Engineer: What is the target?

Analyst: A DUF1937 family protein from Methylophaga, possibly just one domain of it.

Engineer: Here is the target sequence: MIYIASPYSHKDPAVMQHRYEKVKEYTAYLMRIGAAAYSPIVHGHDIARSHELPTDWEFWKAHCLAMLRKADQMQVLKLPGWQESKGVQAEIEFCRLCGINIYYREMPGVSNG

And the starting nanobody, numbered sequentially like the target: QVQLVESGGGLVQAGGSLRLSCAASGFTGNDYLVYWYRQAPGKEREWVAAIGVDSSRTRYADSVKGRFTISRDNAKNTVYLQMNSLKPEDTAVYYCNVLDPGSPGFIGEYWGQGTQVTVSA

Structure prediction before any mutation:
Amino acid sequence: MIYIASPYSHKDPAVMQHRYEKVKEYTAYLMRIGAAAYSPIVHGHDIARSHELPTDWEFWKAHCLAMLRKADQMQVLKLPGWQESKGVQAEIEFCRLCGINIYYREMPGVSNG
Amino acid sequence: QVQLVESGGGLVQAGGSLRLSCAASGFTGNDYLVYWYRQAPGKEREWVAAIGVDSSRTRYADSVKGRFTISRDNAKNTVYLQMNSLKPEDTAVYYCNVLDPGSPGFIGEYWGQGTQVTVSA
């Protein structure tokens, strides 16, 4: 499976919603070309909203790393703020220590947009 | 029951060496990750070094590269931090931190009690 790391948590809920929508778009792109793709943000966003779970890395760390441990590779989706994300940096470090290959990706190109 | 016990701390003069140990017990396998952190008085805890399941996978903070070496002995469930060319600024309580994926679907996080390292000028 492909694990998708991207930034999520932000003081502004509109930024969190935007980050969720962008990674969902990227996940759909991968699924459309036949990949088994997993994003913890796509998975957890509605669960956290509807059942009042925290949205911070300290709460989600154990879940994310347990899923990442099972991945064949990680892709870092380079949305603005990815380098400052505690979660993304922790996921990168985990991959380096476990020997999971990391790839850095932009949103798929839209020449018209 | 999972336990982490750090040892090997002490007082040493600048330029000296110490070897810290983190003895891990209660883990069901060898696939846990080990980090060393340190905390000086009045400062935030900072990361120092890490070692993966494969002992060749090591990471170091820039402040300790070339002076500190992390290693593990899986037969003894022990991780070592060899600290050479010690400086007064290395004075801190050193903690081992373990991420254990031992149960499917879960990651455990454990901290040791810490061991004091004091480097005199």
């Amino acid at each position: 499976m492909i694990y998708i790391a991207s930034p999520y948590s932000h003081k502004d809920p509109a930024v969190m919603q935007h980050r969720y929508e962008k990674v969902k778009e990227y996940t759909a792109y991968l699924m459309r070309i036949g990949a088994a793709a997993y994003s913890p943000i796509v998975h957890g966003h509605d669960i956290a909203r509807s059942h009042e779970l925290p949205t911070d890395w300290e709460f989600w760390k154990a879940h994310c790393l347990a899923m990442l441990r099972k991945a064949d590779q990680m892709q870092v989706l380079k949305l603005p703020g990815w380098q400052e994300s505690k979660g993304v940096q922790a996921e990168i470090e985990f991959c380096r220590l476990c020997g999971i290959n990391i790839y850095y990706r932009e949103m798929p190109g839209v020449s018209n947009g | 029951q999972v336990q982490l016990v750090e040892s090997g701390g002490g007082l040493v003069q600048a330029g000296g060496s110490l070897r810290l140990s983190c003895a891990a017990s209660g883990f069901t396998g060898n696939d846990y990750l080990v980090y060393w952190y340190r905390q000086a008085p009045g400062k935030e805890r900072e990361w120092v070094a890490a070692i993966g399941v494969d002992s060749s996978r090591t990471r170091y903070a820039d402040s300790v590269k070339g002076r500190f070496t992390i290693s593990r002995d899986n037969a003894k469930n022990t991780v070592y931090l060899q600290m050479n060319s010690l400086k007064p600024e290395d004075t801190a309580v050193y903690y081992c931190n373990v991420l254990d994926p031992g149960s499917p679907g879960f990651i455990g996080e454990y901290w040791g009690q810490g061991t004091q390292v004091t480097v005199s000028a």

Where is the site?

Analyst: It is mostly helical, spanning target residues Lys61 to Lys70 and Glu93 to Gly99. All structures and outcomes here come from a prediction model, not from experiments. Each variant is compared with the parent sequence, the best design so far.

Engineer: What do p.Ala50Pro in CDR2, plus p.Leu99Val and p.Phe106Leu in CDR3, do?

Analyst: The starting nanobody has no reliable placement, so its residues have no assignable contacts. This variant ranks lower, and its placement is also uncertain.

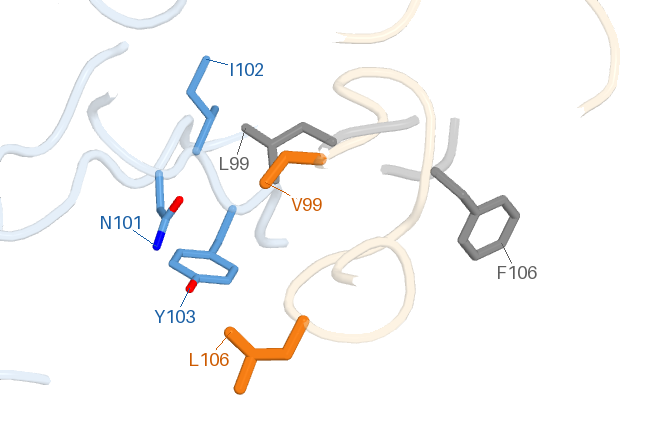
The mutations p.Leu99Val and p.Phe106Leu with target Asn101, Ile102 and Tyr103, the parent overlaid on the variant's pose; old side chains are gray, new ones orange and target residues blue. Each close-up shows one of several predicted models, with close polar atoms joined by dashes; the text follows the consensus of the predictions, so the two can differ.

Engineer: And p.Asp31Glu in CDR1, with p.Gly52Asp and p.Ile107Pro?

Analyst: Predicted affinity is lower. Without a dependable pose, contacts cannot say why.

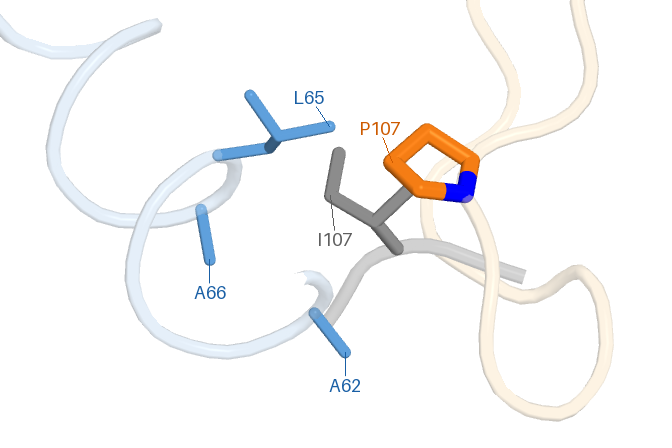
The mutation p.Ile107Pro with target Ala62, Leu65 and Ala66.

Engineer: How about p.Tyr35Asn, p.Ala50Val and p.Pro101Asp?

Analyst: Together they are expected to hurt, and the binding position stays unresolved.

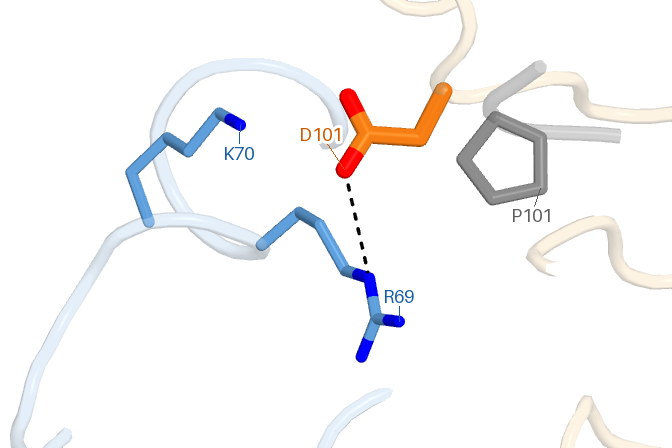
The mutation p.Pro101Asp with target Arg69 and Lys70.

Engineer: What follows from p.Ile51Phe, p.Arg59Pro and p.Gly102Arg?

Analyst: The variant is less likely to bind, by the model, and still has no trustworthy interface.

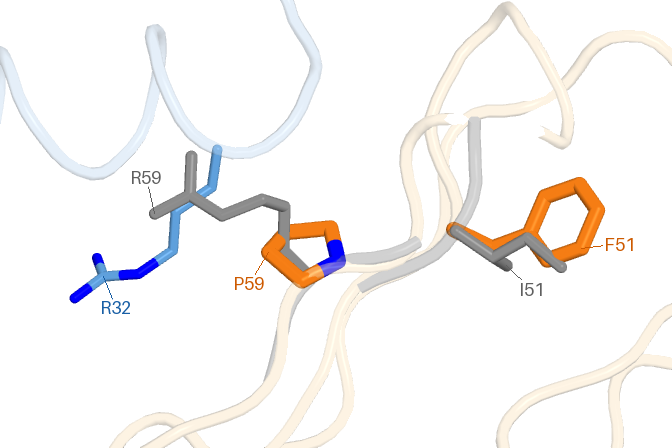
The mutations p.Arg59Pro and p.Ile51Phe with target Arg32, the parent overlaid on the variant's pose.

Engineer: What about p.Asp31Trp, p.Ile51Met and p.Gly105Trp?

Analyst: This bulkier variant is predicted to bind more weakly. Its added aromatic rings bring no settled pose.

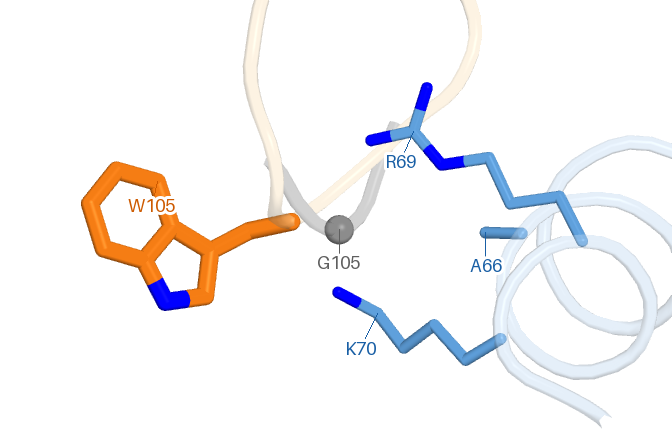
The mutation p.Gly105Trp with target Ala66, Arg69 and Lys70.

Engineer: And p.Ile51Phe with p.Arg57Phe and p.Ile107Gly?

Analyst: It ranks lower, again without a reliable position.

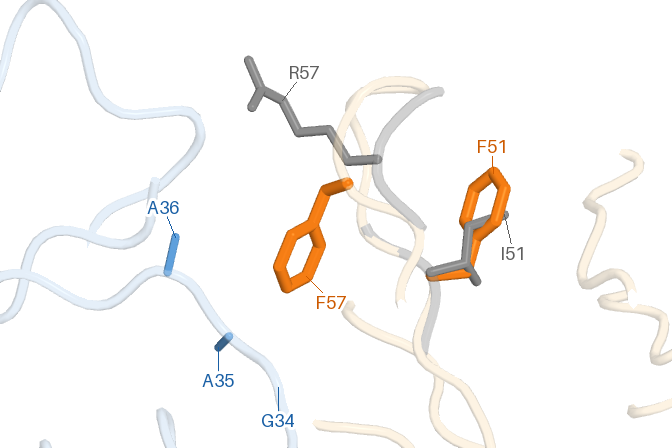
The mutations p.Arg57Phe and p.Ile51Phe with target Gly34, Ala35 and Ala36, the parent overlaid on the variant's pose.

Engineer: How do p.Gly52Glu, p.Gly105Ser and p.Phe106Leu fare?

Analyst: They are expected to hurt, with no firm contacts to explain it. The starting nanobody remains the parent sequence.

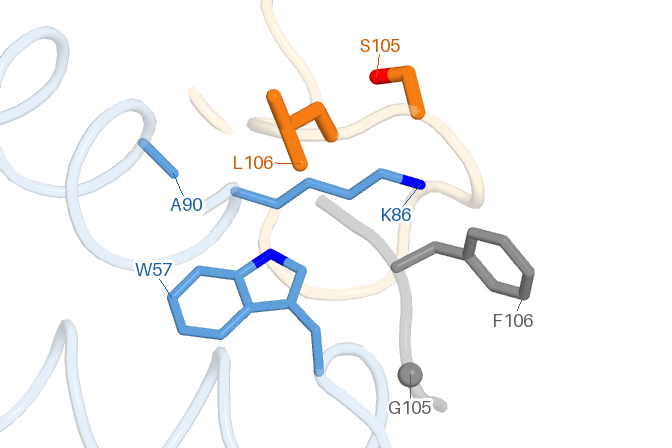
The mutations p.Phe106Leu and p.Gly105Ser with target Trp57, Lys86 and Ala90, the parent overlaid on the variant's pose.

Engineer: What about p.Pro101Leu, p.Phe106Met and p.Ile107Val, all in CDR3?

Analyst: The old residues have no assignable partners. Predicted affinity is far higher, and this becomes the parent sequence. A defined pose emerges: binder Leu101 rests against target Arg69 and Phe94, Val107 sits on target Leu65 and Ala66, and Met106 grazes target Ala66. These nonpolar side chains plausibly fit the greasy surface between the helices, though their shares cannot be separated.

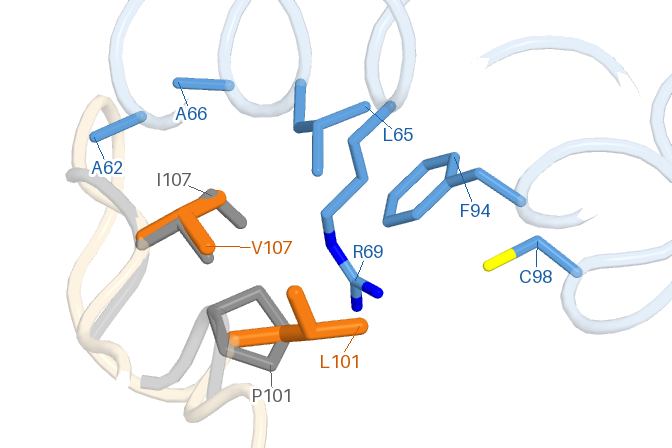
The mutations p.Ile107Val and p.Pro101Leu with target Leu65, Ala66, Arg69 and Phe94.

Engineer: And p.Arg59Gln, p.Gly105Ile and p.Val107Trp?

Analyst: Binder Arg59 forms a salt bridge with target Glu93 and lies against the like-charged target Arg96. Gly105 skims target Ala66 and Lys70, and Val107 covers target Leu65 and Ala66. The variant is far less likely to bind, by the model, and loses its defined pose. Glutamine cannot form the salt bridge, and tryptophan may overfill valine's place.

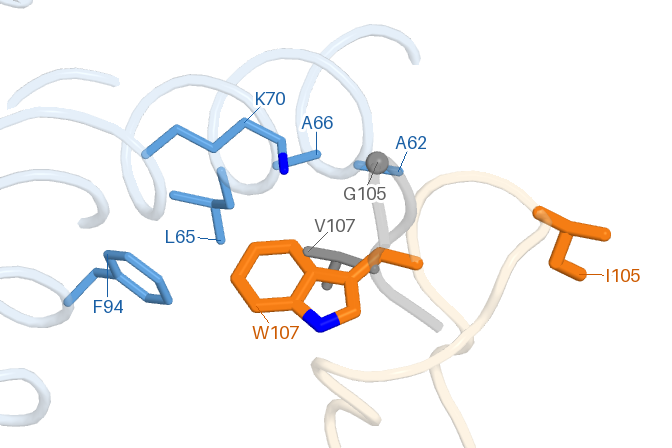
The mutations p.Val107Trp and p.Gly105Ile with target Leu65, Ala66 and Lys70.

Engineer: How about p.Gly52Asp, p.Arg57Phe and p.Gly105Glu?

Analyst: Binder Gly52 brushes target Leu97, Arg57 leans on target Leu97 and Gly99, and Gly105 is close to target Ala66 and Lys70. The variant ranks far lower, with no reliable placement. A carboxylate beside the nonpolar target Leu97 could be costly, but no mutation is isolated.

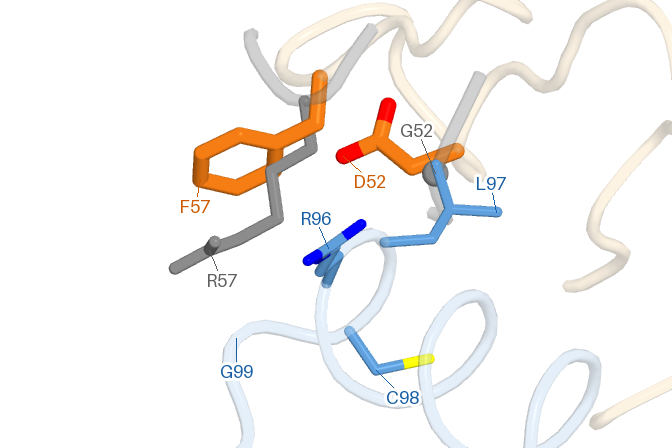
The mutations p.Arg57Phe and p.Gly52Asp with target Arg96, Leu97, Cys98 and Gly99.

Engineer: What do p.Ser55Pro, p.Gly105Asp and p.Gly108Tyr do?

Analyst: Of the old residues, only Gly105 consistently reaches the target, lightly, at Ala66 and Lys70. The variant is predicted to bind more tightly and becomes the parent sequence. Binder Asp105 forms a salt bridge with target Lys70, while Pro55 and Tyr108 make no lasting contact. Binder Leu99 now meets target Phe94, and binder Leu101 and Ser103 gain backbone hydrogen bonds with target Arg69. The charge pair may steady CDR3, although the other mutations could shape the loops too. An acid here is no guarantee, given the Glu105 variant.

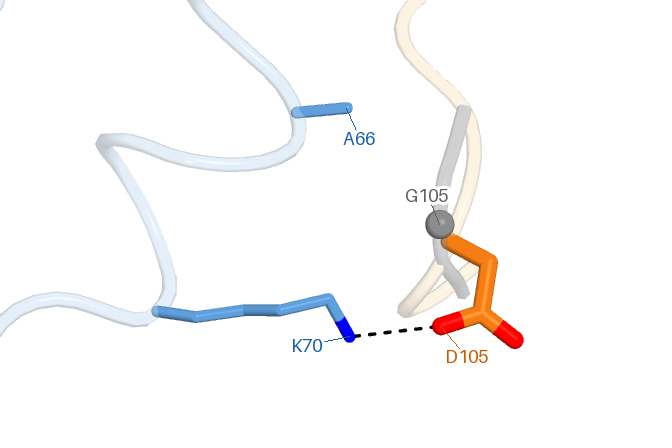
The mutation p.Gly105Asp with target Ala66 and Lys70.

Engineer: And p.Val53Ile, p.Leu99Arg and p.Leu101Met?

Analyst: Binder Val53 grazes target Leu97. Leu99 and Leu101 both lie against target Phe94, and Leu101 also holds target Arg69. Predicted affinity is lower. Binder Ile53 loses steady contact, while Met101 keeps leucine's interactions and adds target Cys98, and Met106 gains a backbone hydrogen bond with target Arg69. Binder Arg99 trades target Phe94 for Leu65 and approaches target Lys61, so lost packing and charge repulsion are plausible costs.

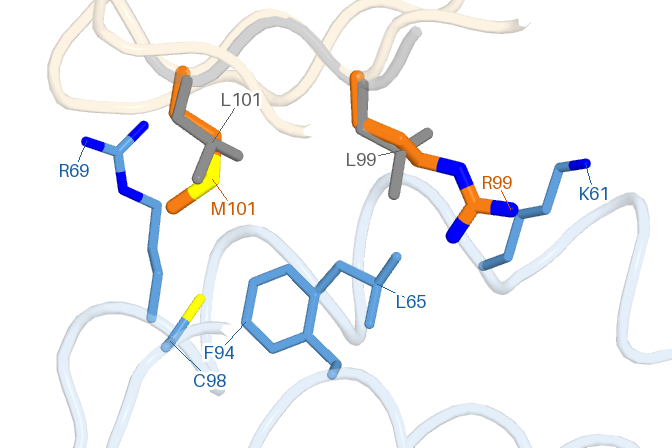
The mutations p.Leu101Met and p.Leu99Arg with target Lys61, Leu65, Arg69, Phe94 and Cys98.

Engineer: What about p.Arg57Asp, p.Gly102Asp and p.Glu109Asp?

Analyst: Binder Arg57 rests on target Leu97 and Cys98, Gly102 skims target Arg69, and Glu109 forms a salt bridge with target Lys61. These mutations are expected to hurt greatly, and the pose becomes uncertain. Aspartate lacks arginine's long aliphatic stem, and at binder position 109 it may fall short of the lysine.

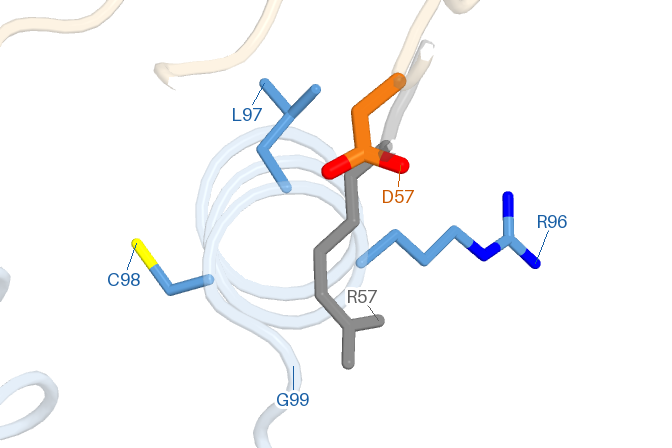
The mutation p.Arg57Asp with target Arg96, Leu97, Cys98 and Gly99.

Engineer: How do p.Leu33Ile, p.Ile51Val and p.Leu101Asn fare?

Analyst: Binder Leu33 nestles against target Phe94, Leu97 and Cys98, and Ile51 brushes target Leu97. Leu101 contacts target Phe94 and Arg69, with a backbone hydrogen bond to the latter. The variant is predicted to bind far more weakly and has no dependable pose. Polar asparagine probably suits this patch poorly, and isoleucine's earlier branching may disturb the fit.

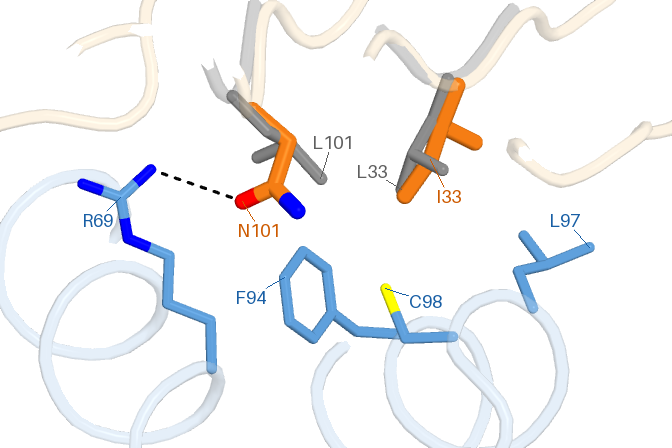
The mutations p.Leu33Ile and p.Leu101Asn with target Arg69, Phe94, Leu97 and Cys98.

Engineer: And p.Ala50Leu, p.Leu99Ser and p.Gly102Tyr?

Analyst: Binder Ala50 sits against target Leu97, Leu99 against target Phe94, and Gly102 just reaches target Arg69. The variant ranks far lower and cannot be placed reliably. Leucine and tyrosine may crowd tight spots, while serine offers the phenylalanine little nonpolar surface.

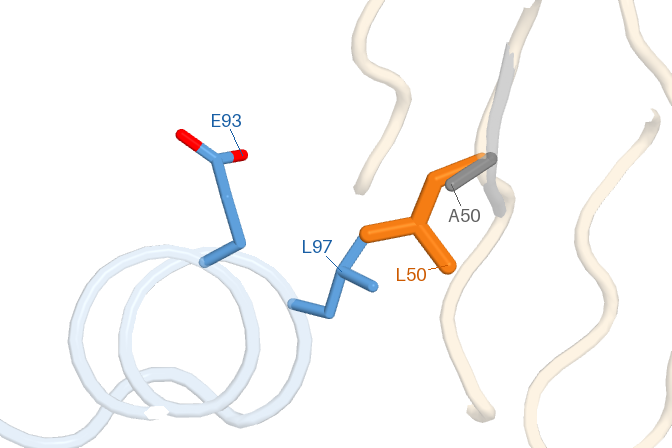
The mutation p.Ala50Leu with target Glu93 and Leu97, the variant overlaid on the earlier design's pose.

Engineer: What about p.Ser103Asp, p.Asp105Tyr and p.Met106Glu?

Analyst: Binder Ser103 has a backbone hydrogen bond with target Arg69, Asp105 pairs with target Lys70, and Met106 grazes target Ala66 and Arg69. The variant is less likely to bind, by the model. Binder Asp103 and Glu106 both make backbone hydrogen bonds with target Arg69, but Tyr105 only skims target Ala66 and Lys70. The lost salt bridge is a likely cost.

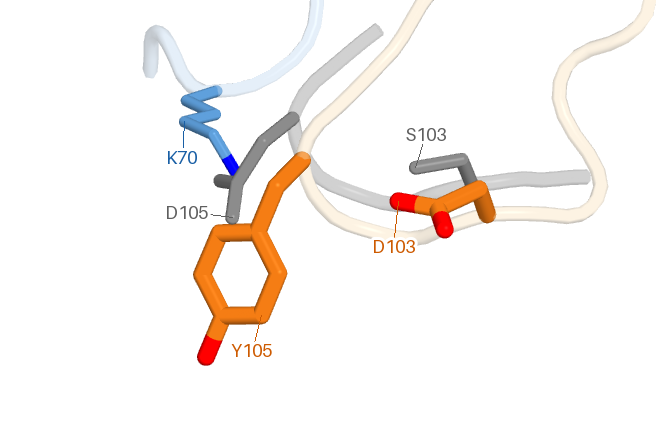
The mutations p.Asp105Tyr and p.Ser103Asp with target Lys70.

Engineer: What do p.Val53Trp, p.Arg59Asp and p.Val107Ile do?

Analyst: Binder Val53 brushes target Leu97, and Val107 covers target Leu65 and Ala66. Arg59 bridges to target Glu93 while lying along target Arg96 and Leu97. Predicted affinity is lower. Binder Trp53 meets target Cys98, and Ile107 adds target Phe94. Binder Asp59 forms a salt bridge with target Arg96, but presses against the like-charged target Glu93 and loses target Leu97, which may outweigh the gains.

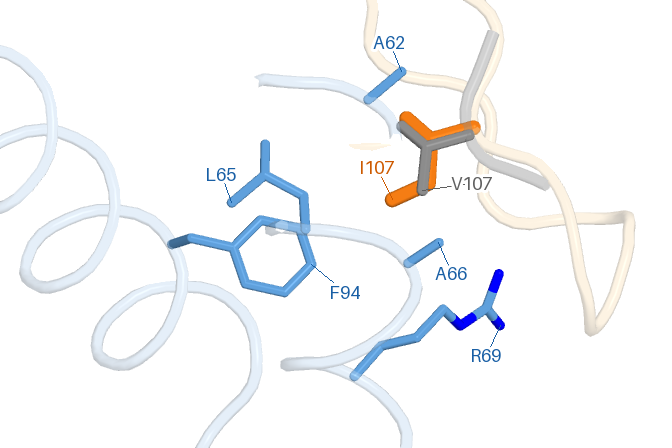
The mutation p.Val107Ile with target Leu65, Ala66 and Phe94.

Engineer: And p.Thr28Pro, p.Asp31Asn and p.Ser103Asp?

Analyst: Binder Thr28 and Asp31 have no steady partners, and Ser103 has its backbone hydrogen bond with target Arg69. The variant ranks higher and becomes the parent sequence. Binder Asp103 keeps that bond, Met106 gains one with the same arginine, and Asn31 lightly touches it. Pro28 makes no lasting contact. An acid may suit these basic surroundings, but both Asp103 and the Met106 bond also occur in lower-ranked variants, so contacts do not fully explain the gain.

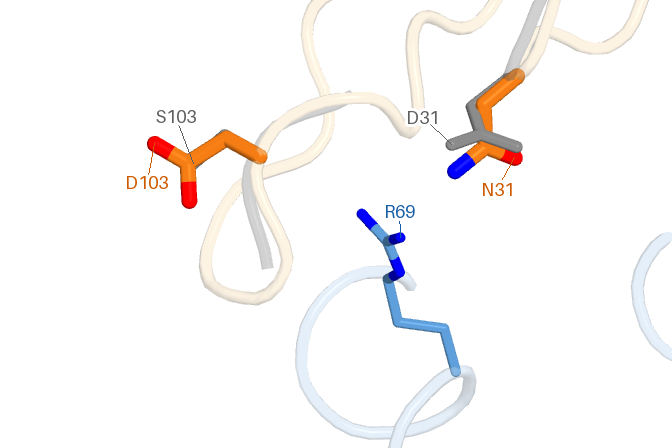
The mutations p.Ser103Asp and p.Asp31Asn with target Arg69.

Engineer: Which design is best overall?

Analyst: That last variant: QVQLVESGGGLVQAGGSLRLSCAASGFPGNNYLVYWYRQAPGKEREWVAAIGVDPSRTRYADSVKGRFTISRDNAKNTVYLQMNSLKPEDTAVYYCNVLDLGDPDMVYEYWGQGTQVTVSA

It carries p.Thr28Pro, p.Asp31Asn, p.Ser55Pro, p.Pro101Leu, p.Ser103Asp, p.Gly105Asp, p.Phe106Met, p.Ile107Val and p.Gly108Tyr. It ranks far above the start, with moderate confidence in the predicted interface.

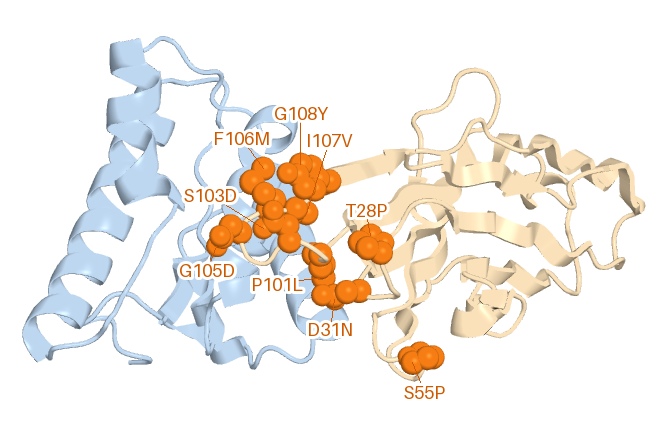
The whole final complex, with the target pale blue, the binder pale orange and side chains that differ from the start as orange spheres.

Engineer: So what does this target want from a binder?

Analyst: The predictions favor a closely fitted nonpolar center. Binder Leu33, Leu99 and Leu101 cover target Phe94. Binder Leu33, Tyr35, the small Ala50 and the long Arg57 and Arg59 surround target Leu97, and the compact binder Val107 sits on target Leu65 and Ala66.

Around that, they favor complementary charges: binder Arg59 with target Glu93, Asp105 with target Lys70, and Glu109 with target Lys61. Backbone hydrogen bonds link binder Leu101, Asp103 and Met106 to target Arg69, and binder Pro104 to target Lys70, so loop shape probably matters too.

Because mutations come in groups, the cautions are inferences. The predictions favor avoiding polar or charged residues at binder positions 99 and 101, added bulk at 50 and 107, replacements for glycine at 52 and 102, and loss of the arginines at 57 and 59 or the salt bridges at 105 and 109.